Mutating an antibody Fv against a Neglectibacter transcriptional regulator

The target is a metal-dependent transcriptional regulator from Neglectibacter: MDLLQAGGGNLDKEGFYTLKGYTMMEHGLITSSMEDYLEMICRMSEQSKVVRISSLAQALHVKPPSASKMAGNLRAQELIEFPRYGYITLTPMGKKLGEYLVQRHETIGRLLCLINGTQDELEEVEKIEHFLSPRTVLNIRKFLEQQEKK

The starting Fv, numbered sequentially along each chain (H: heavy, L: light, target residues unprefixed), is: VH: EVQLVQSGAEVKKPGESLKISCKGSGYTSSVLVVGWVRQMPGKGLEWMGDIYITYNLITYSEKFKVQVTISADKSISTAYLQWSSLKASDTAMYYCARIIRPLSSPSILPMAYWGQGTLVTVSS VL: DIVMTQTPLSLSVTPGQPASISCRSSQSLVDDWGDSALHWYLQKPGQSPQLLIYKASDRASGVPDRFSGSGSGTDFTLKISRVEAEDVGVYYCSQTLQPPITFGQGTKVEIK

Modelled complex:
């Protein structure tokens, strides 16, 4: 019953990309650097119950003071929380946006590997991913799914 | 085609060290995640931990956190599972598996492809 | 930790007949996108596990359409519409909603 009022299961994926993620990114509330950090926090949260500033800094190849500053920016946008012991956790909004950013990264990565005939396009993905709209990312995903069926 | 090739079977004595490998090939993604799974003789499957080879980001099951070390060499697309001091209770089959996120479901992490397994036998 | 419980643990099937395996999780496996983080694997005798079904109902590449998955939340079912000799082995369900990744105990399927 609640899903009918919310528009059903798959509507959230397309509706979310159109409404929330697009609005935040379009209005400049989330910088490209913030996106990189939030994406990494999301990946770390999928595999560990705790996310530490030191581990985040190491994963992003930055110094801990830089990671602490960016975590402050993410907290100011209510995308993460800092618990008492310096652990990072995602807010509900941060989790949803982070999951979109992970999907975006992997979708673009598969496209570039396909068209270039390569197995690793990490650097180019990281350079361009911030400039693609959620609608474009969704359409790339649909294109790739169509190609995989052929 | 994605393939995972593991190092060969090992027969060891208690107290010896061991490092087994899992080499992947045939990728179509920039992000490489490999999991390690133990199967004790006649038993089910147990997740030991994962490594994002791309980011050298390692996660351990609490059960295995102090028993093994997971590592990788990104340049040759290889993950490792290592013991500093084997016990007889480490006798098991060890699988690596490639975790591939479906494009339509960003939070879903199935073990899509599996290595052939490495049998480790530890006996006095 | 999320506990995965399979029933039955053993199943003997006449070739050509259907089979059904149940998997129950100790908490909902539905993620924020409405998908169930539940997957099925088959380990044939002497082989590695192989992915059959992911996301509760989606067949992995190359898996015959006689295999189907269903369910949501905490209750999941794998069905084989017509069991063949090559389908013997141990079937495992697994959840990836949150660490630690956990597996059911396995269901051994044999031919009568």
């Amino acid at each position: 019953m609640d899903l009918l009022q919310a528009g059903g299961g798959n509507l959230d994926k397309e509706g979310f990309y159109t409404l929330k993620g697009y609005t935040m990114m379009e209005h400049g509330l989330i910088t490209s650097s913030m996106e990189d950090y939030l994406e990494m926090i999301c990946r770390m949260s999928e595999q560990s119950k705790v996310v530490r500033i030191s581990s985040l800094a190491q994963a992003l190849h930055v110094k801990p003071p830089s990671a602490s500053k960016m975590a402050g920016n993410l907290r100011a946008q209510e995308l993460i929380e800092f618990p008492r012991y310096g652990y990072i956790t995602l807010t509900p909004m941060g989790k949803k946006l982070g999951e979109y950013l992970v999907q975006r990264h992997e979708t673009i990565g598969r496209l570039l590997c396909l068209i270039n005939g390569t197995q690793d396009e990490l650097e180019e993905v990281e350079k361009i991913e911030h400039f693609l709209s959620p609608r474009t990312v969704l359409n790339i995903r649909k294109f790739l799914e169509q190609q995989e069926k052929k | 085609e994605v393939q995972l090739v593991q190092s060969g079977a090992e027969v060891k004595k208690p107290g010896e060290s061991l490092k087994i490998s899992c080499k992947g090939s045939g990728y179509t993604s920039s992000v490489l995640v490999v999991g390690w799974v133990r199967q004790m003789p006649g038993k089910g499957l147990e997740w030991m931990g994962d490594i994002y080879i791309t980011y050298n980001l390692i996660t351990y099951s609490e059960k295995f956190k102090v028993q093994v070390t997971i590592s990788a060499d990104k340049s040759i697309s290889t993950a490792y599972l290592q013991w500093s001091s084997l016990k007889a209770s480490d006798t098991a089959m060890y699988y690596c598996a490639r975790i591939i996120r479906p494009l339509s479901s960003p939070s879903i992490l199935p073990m899509a492809y599996w290595g052939q397994g490495t049998l480790v036998t530890v006996s006095s | 930790d999320i506990v995965m419980t399979q029933t039955p643990l053993s199943l003997s099937v006449t070739p050509g007949q259907p089979a059904s395996i149940s998997c129950r999780s100790s908490q909902s496996l539905v993620d924020d996108w409405g998908d169930s983080a539940l997957h099925w694997y088959l380990q044939k005798p002497g082989q590695s596990p192989q992915l059959l079904i992911y996301k509760a109902s989606d067949r992995a590449s190359g898996v015959p359409d006689r295999f189907s998955g269903s369910g949501s939340g905490t209750d999941f079912t794998l069905k084989i519409s017509r069991v063949e000799a090559e389908d013997v082995g141990v079937y495992y369900c697994s959840q990836t909603l949150q660490p630690p990744i956990t597996f059911g105990q396995g269901t051994k399927v044999e031919i009568k």

All structures here are predicted, and every binding outcome is computed from them rather than measured.

1. Does S to D at position H:104 make the binder stick better? Yes, predicted binding improves, and this becomes the running best. The serine only grazes the target, whereas the aspartate rests against R141. A negative charge may suit that arginine, although the acidic E145 is also close.

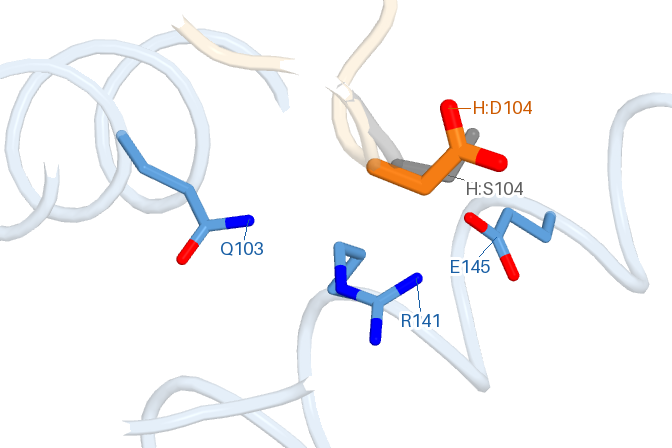
S to D at H:104 near Q103, R141 and E145, with the old side chain gray, the new one orange and target residues blue. In every panel, a dashed line is a polar contact in that particular model; the description keeps to bonds found in a majority of the models.

2. Is S to T at position H:30 an improvement or a regression? Neither; it is predicted to perform on par, so serine stays. Both small hydroxyl side chains lie against D120, E121 and L122, and the extra methyl group finds no new partner.

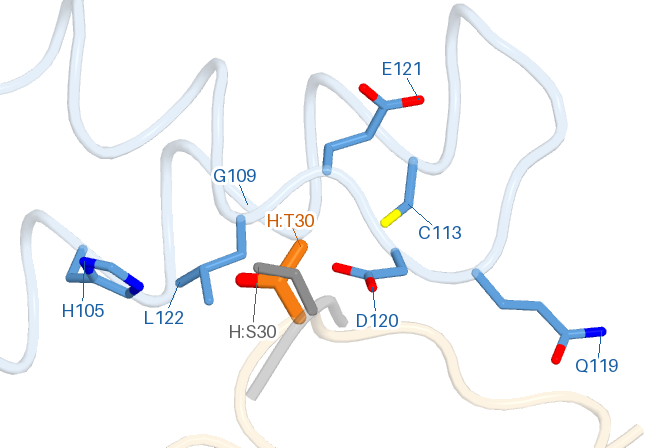
S to T at H:30, with target D120, E121 and L122.

3. Would you expect S to R at position H:30 to strengthen, weaken or preserve binding? It weakens it greatly, by this estimate, and is dropped. The binder can no longer be placed reliably. Nearby D120 and E121 might seem to invite a positive charge, but arginine may be too bulky for the serine's site.

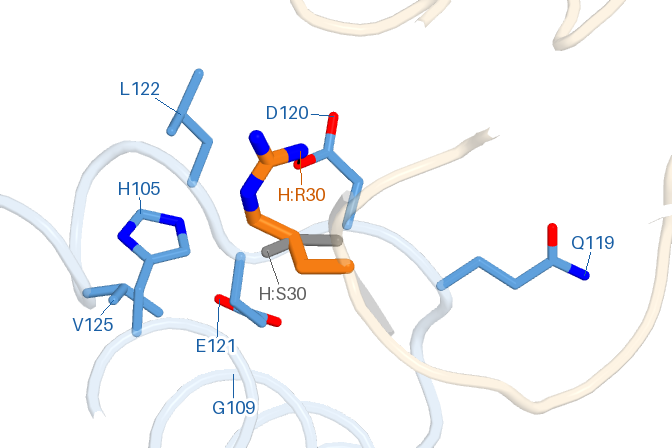
S to R at H:30, with target H105, D120, E121 and L122.

4. What happens if we go with Y to L at position H:55? Predicted binding gets much weaker, so tyrosine stays. Its ring lies against M40 and R43, while the leucine design has no dependable bound structure. A flat aromatic face plausibly suits methionine and arginine in a way that a branched aliphatic group cannot match.

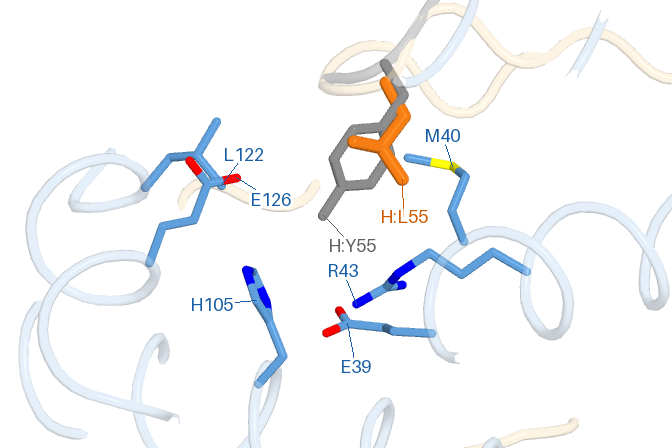
Y to L at H:55, laid onto the earlier design's pose, with target M40 and R43.

5. Do V to Q at position H:31, R to K at H:101 and L to Y at H:109 together improve binding? No, they make predicted binding far worse, and none is kept. In the running best, H:V31 touches R43 and E106, H:L109 touches E46, and H:R101 forms a salt bridge with E46 while resting on V102. Lysine keeps the charge but lacks arginine's broad hydrogen-bonding group. With the new binding geometry uncertain, however, we cannot blame any one mutation.

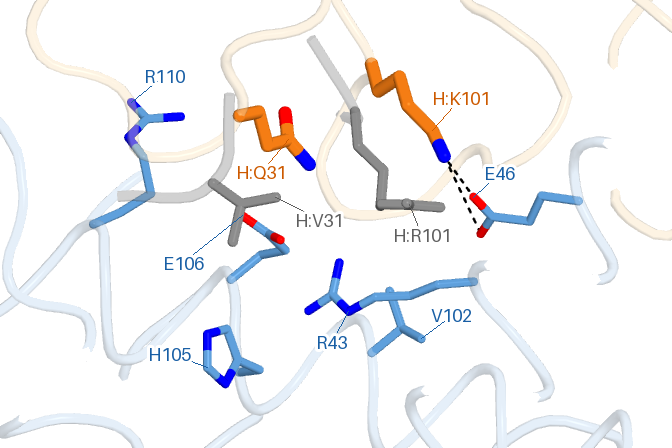
R to K at H:101 and V to Q at H:31, with target R43, E46, V102 and E106.

6. Is P to L at position L:99 a step forward or back from the running best? A step back, in the prediction, so proline remains. It fits against E46, Q47 and S48; leucine retains only Q47, and H:L109 loses its contact with E46. The rigid ring may hold this part of the interface in shape.

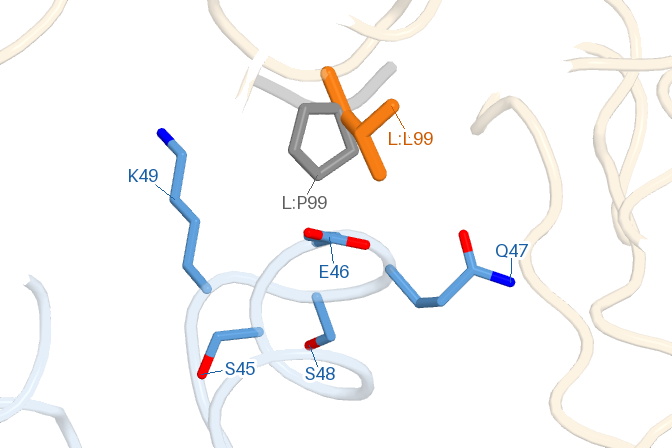
P to L at L:99, with target E46, Q47 and S48.

7. Does S to A at position H:107 strengthen, weaken or preserve binding? It strengthens it, by this estimate, and joins the running best. Both side chains merely brush E99, so the contacts do not explain why removing the hydroxyl helps.

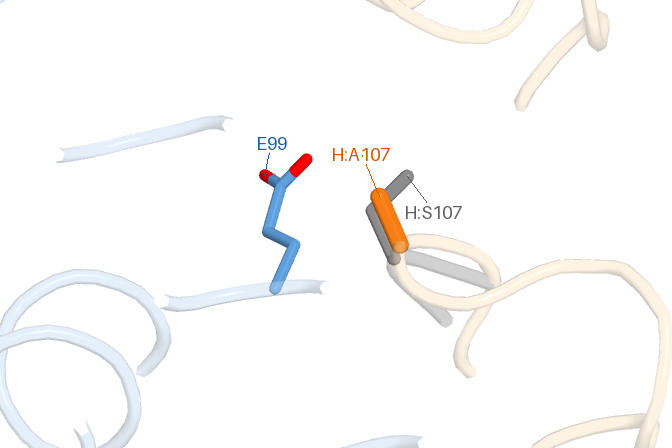
S to A at H:107, with target E99.

8. What happens to binding with W to Y at position L:33? It is predicted to weaken, and tryptophan stays. Both residues hydrogen-bond to E99 and lie against it, but tyrosine trades contacts with K96 and Y100 for L11 and F16. The larger indole ring may cover the helix around E99 better.

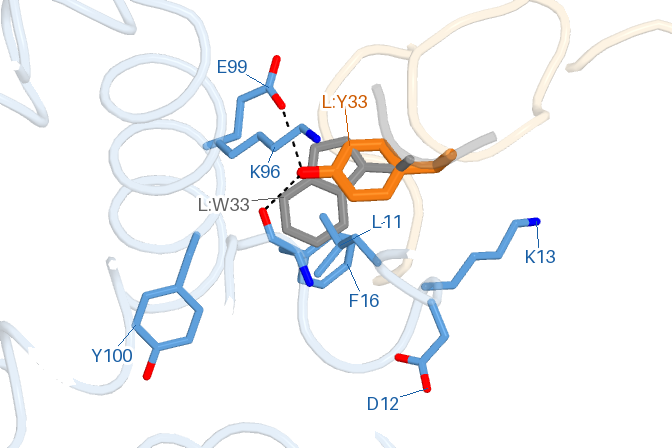
W to Y at L:33, with target L11, F16, K96, E99 and Y100.

9. Does the binder hold on better with Y to N at position H:27, P to K at H:106 and L to R at H:109? No, computed binding is far worse, and the set is discarded. H:N27 picks up G117, but H:K106 loses the proline's contact with E99, and H:R109 only skims E46, where leucine sat closely. H:R101 gains a salt bridge to E99 yet leaves V102, and H:L103 loses its backbone hydrogen bond to Q103. The loop carrying them seems to shift, though no single cause is isolated.

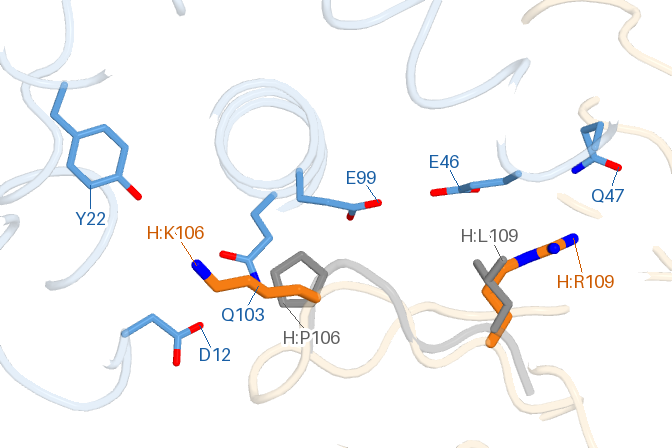
P to K at H:106 and L to R at H:109, with target E46, Q47, E99 and Q103.

10. Is S to P at position H:105 an improvement or a regression? A large predicted regression, with no trustworthy bound arrangement, so serine stays. It makes only glancing contact with Q103, which suggests a backbone problem. Proline restricts backbone angles and removes an amide hydrogen, possibly distorting the loop that presents H:R101 and H:L103.

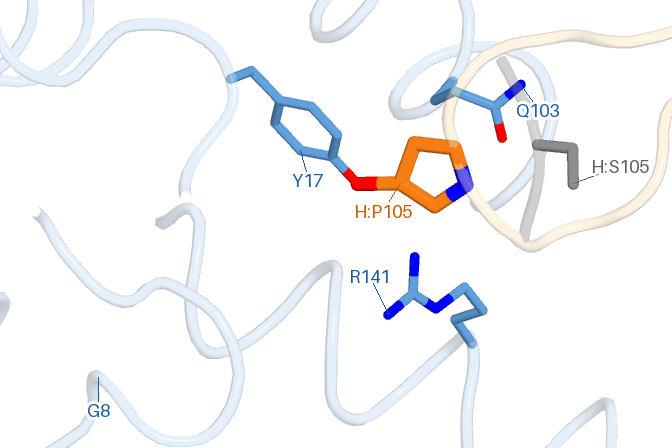
S to P at H:105, with target Q103 and R141.

11. What is your estimate for T to Q at position H:28: stronger, weaker or preserved binding? Preserved, as modelled, and the running best stands. Glutamine reaches beyond R110 and C113 toward L114, T118 and Q119, but all these contacts are faint. Meanwhile H:S30 loses D120 and H:V31 loses E106, with no evident net cost.

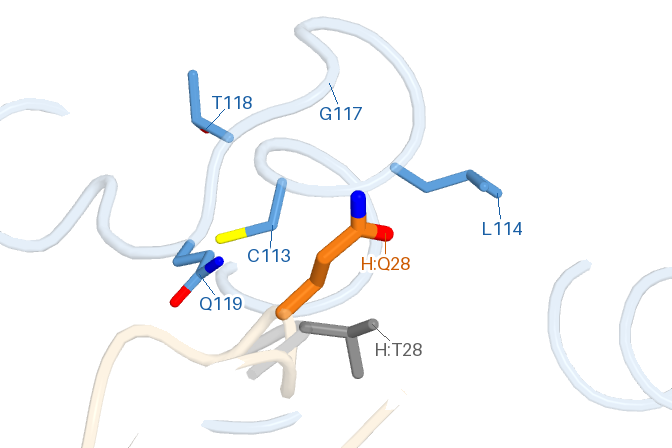
T to Q at H:28, with target C113, L114, T118 and Q119.

12. What happens if we combine S to T at position H:30, D to T at H:50 and D to S at L:32? Predicted binding improves, and all three are carried forward. H:T30 hydrogen-bonds to H105 and sits against G109 and L122. H:T50 keeps the hydrogen bond to Q47 and adds close packing there, while H:Y52 gains a bond to the backbone of R43. L:S32 gives up a salt bridge with K95 but removes a negative charge near E99, and H:R101 loses a salt bridge to E106. Shedding acidic groups may suit this glutamate-rich surface, but this design cannot apportion the credit.

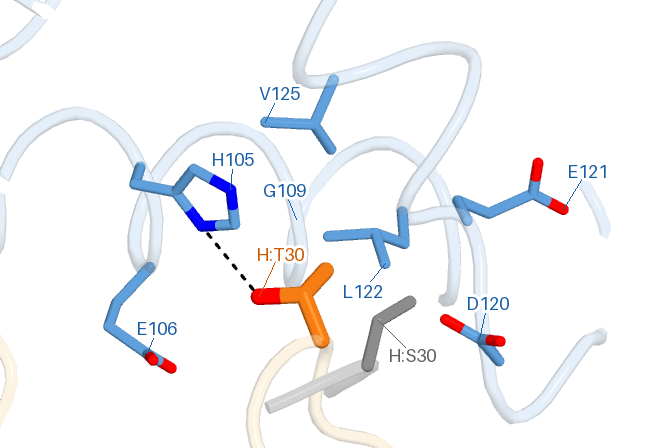
S to T at H:30, with target H105, G109 and L122.

13. Does T to E at position H:30 make the binder stick better? No, predicted binding stays roughly where it was, and threonine remains. Glutamate keeps the bond to H105, adds one to the backbone of L122 and reaches C113. Repulsion from nearby D120 may offset those gains.

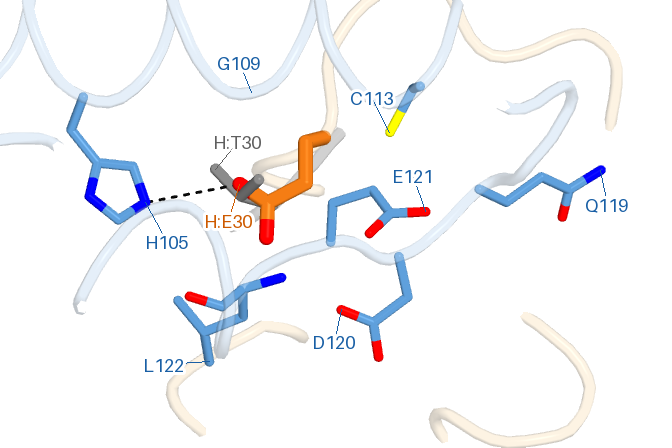
T to E at H:30, with target H105, C113, D120 and L122.

14. Is going back from D to S at position H:104 a gain or a loss? Neither; the computed result is on par, so aspartate stays. The close contact with R141 fades, but the like-charge pairing with E145 goes too. Since aspartate helped in design 1, its benefit apparently depends on the rest of the binder.

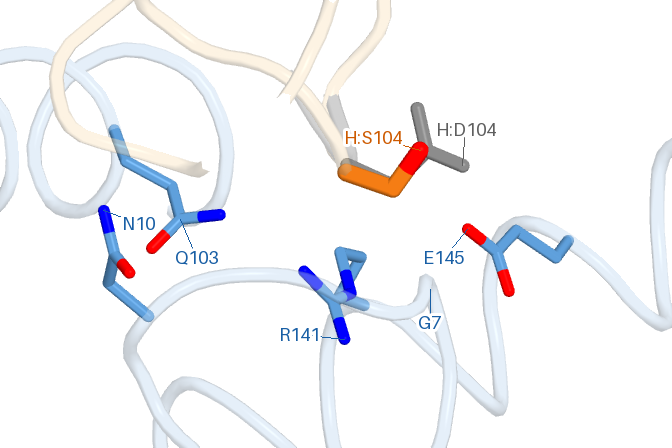
D to S at H:104, with target Q103, R141 and E145.

15. Will S to M at position L:32 strengthen, weaken or preserve binding? It preserves it, by this estimate, and is not adopted. Where serine hardly engages the target, methionine settles against P92, K95 and K96, with a backbone hydrogen bond to K96. Perhaps ordering a flexible side chain, or H:R101 losing contact with E106, cancels the benefit.

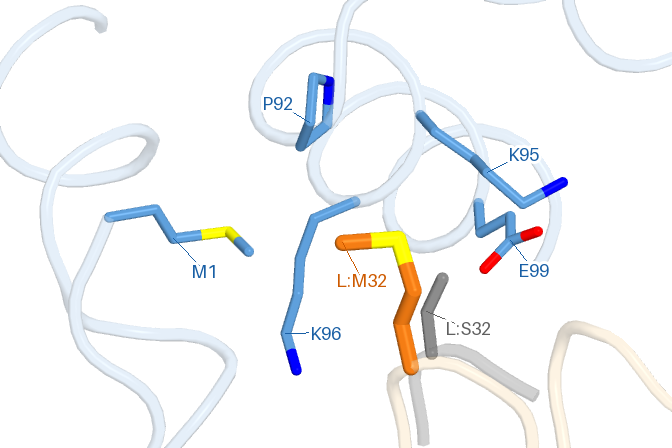
S to M at L:32, with target P92, K95, K96 and E99.

16. What happens if we go with T to S at position H:30? Nothing really; predicted binding is roughly unchanged, and threonine is retained. Serine loses the bond to H105 and the snug fit against G109 and L122, so these seem dispensable. Together with design 2, this suggests that the gain in design 12 comes from H:50, L:32 or both.

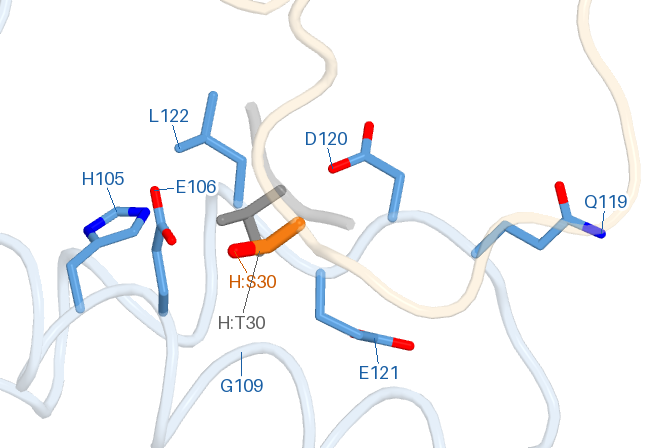
T to S at H:30, with target H105, G109 and L122.

The best overall is design 12, predicted to bind far better than the start, with a confidently modelled interface. It carries S to T at H:30, D to T at H:50, S to D at H:104, S to A at H:107 and D to S at L:32.

Its sequence is: VH: EVQLVQSGAEVKKPGESLKISCKGSGYTSTVLVVGWVRQMPGKGLEWMGTIYITYNLITYSEKFKVQVTISADKSISTAYLQWSSLKASDTAMYYCARIIRPLDSPAILPMAYWGQGTLVTVSS VL: DIVMTQTPLSLSVTPGQPASISCRSSQSLVDSWGDSALHWYLQKPGQSPQLLIYKASDRASGVPDRFSGSGSGTDFTLKISRVEAEDVGVYYCSQTLQPPITFGQGTKVEIK

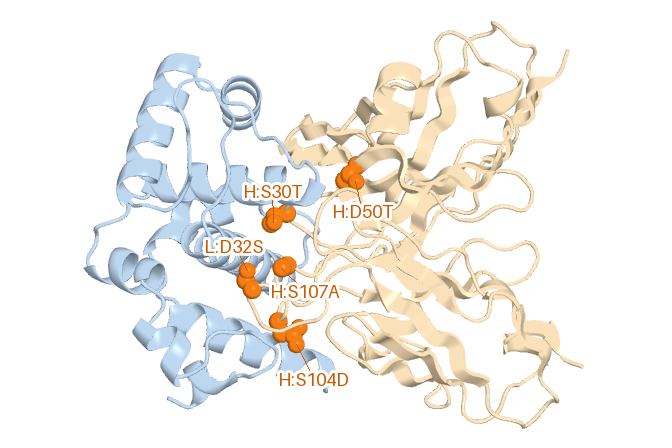
The whole final complex, with the target pale blue, the binder pale orange and side chains that differ from the start as orange spheres.

So what does this target want? Along M40 to K49, the predictions favor an aromatic ring at H:55 and proline at L:99, with H:T50 and H:Y52 supplying hydrogen bonds in the final model. Around E99, they favor tryptophan over tyrosine at L:33 and alanine over serine at H:107. Uncharged residues at H:50 and L:32 look useful, although their contributions are not separated.

The predictions also favor preserving the long heavy-chain loop. There H:R101 pairs with E46, hydrophobic H:L103 nestles among E106, T107, R110, R141 and L144, and H:P106 and H:L109 provide nonpolar contacts, though none of these is tested alone. There is more freedom at H:30 (serine, threonine or glutamate), L:32 (serine or methionine) and, in the final design, H:104 (aspartate or serine). The predictions argue against arginine at H:30, proline at H:105, and leucine at H:55 or L:99.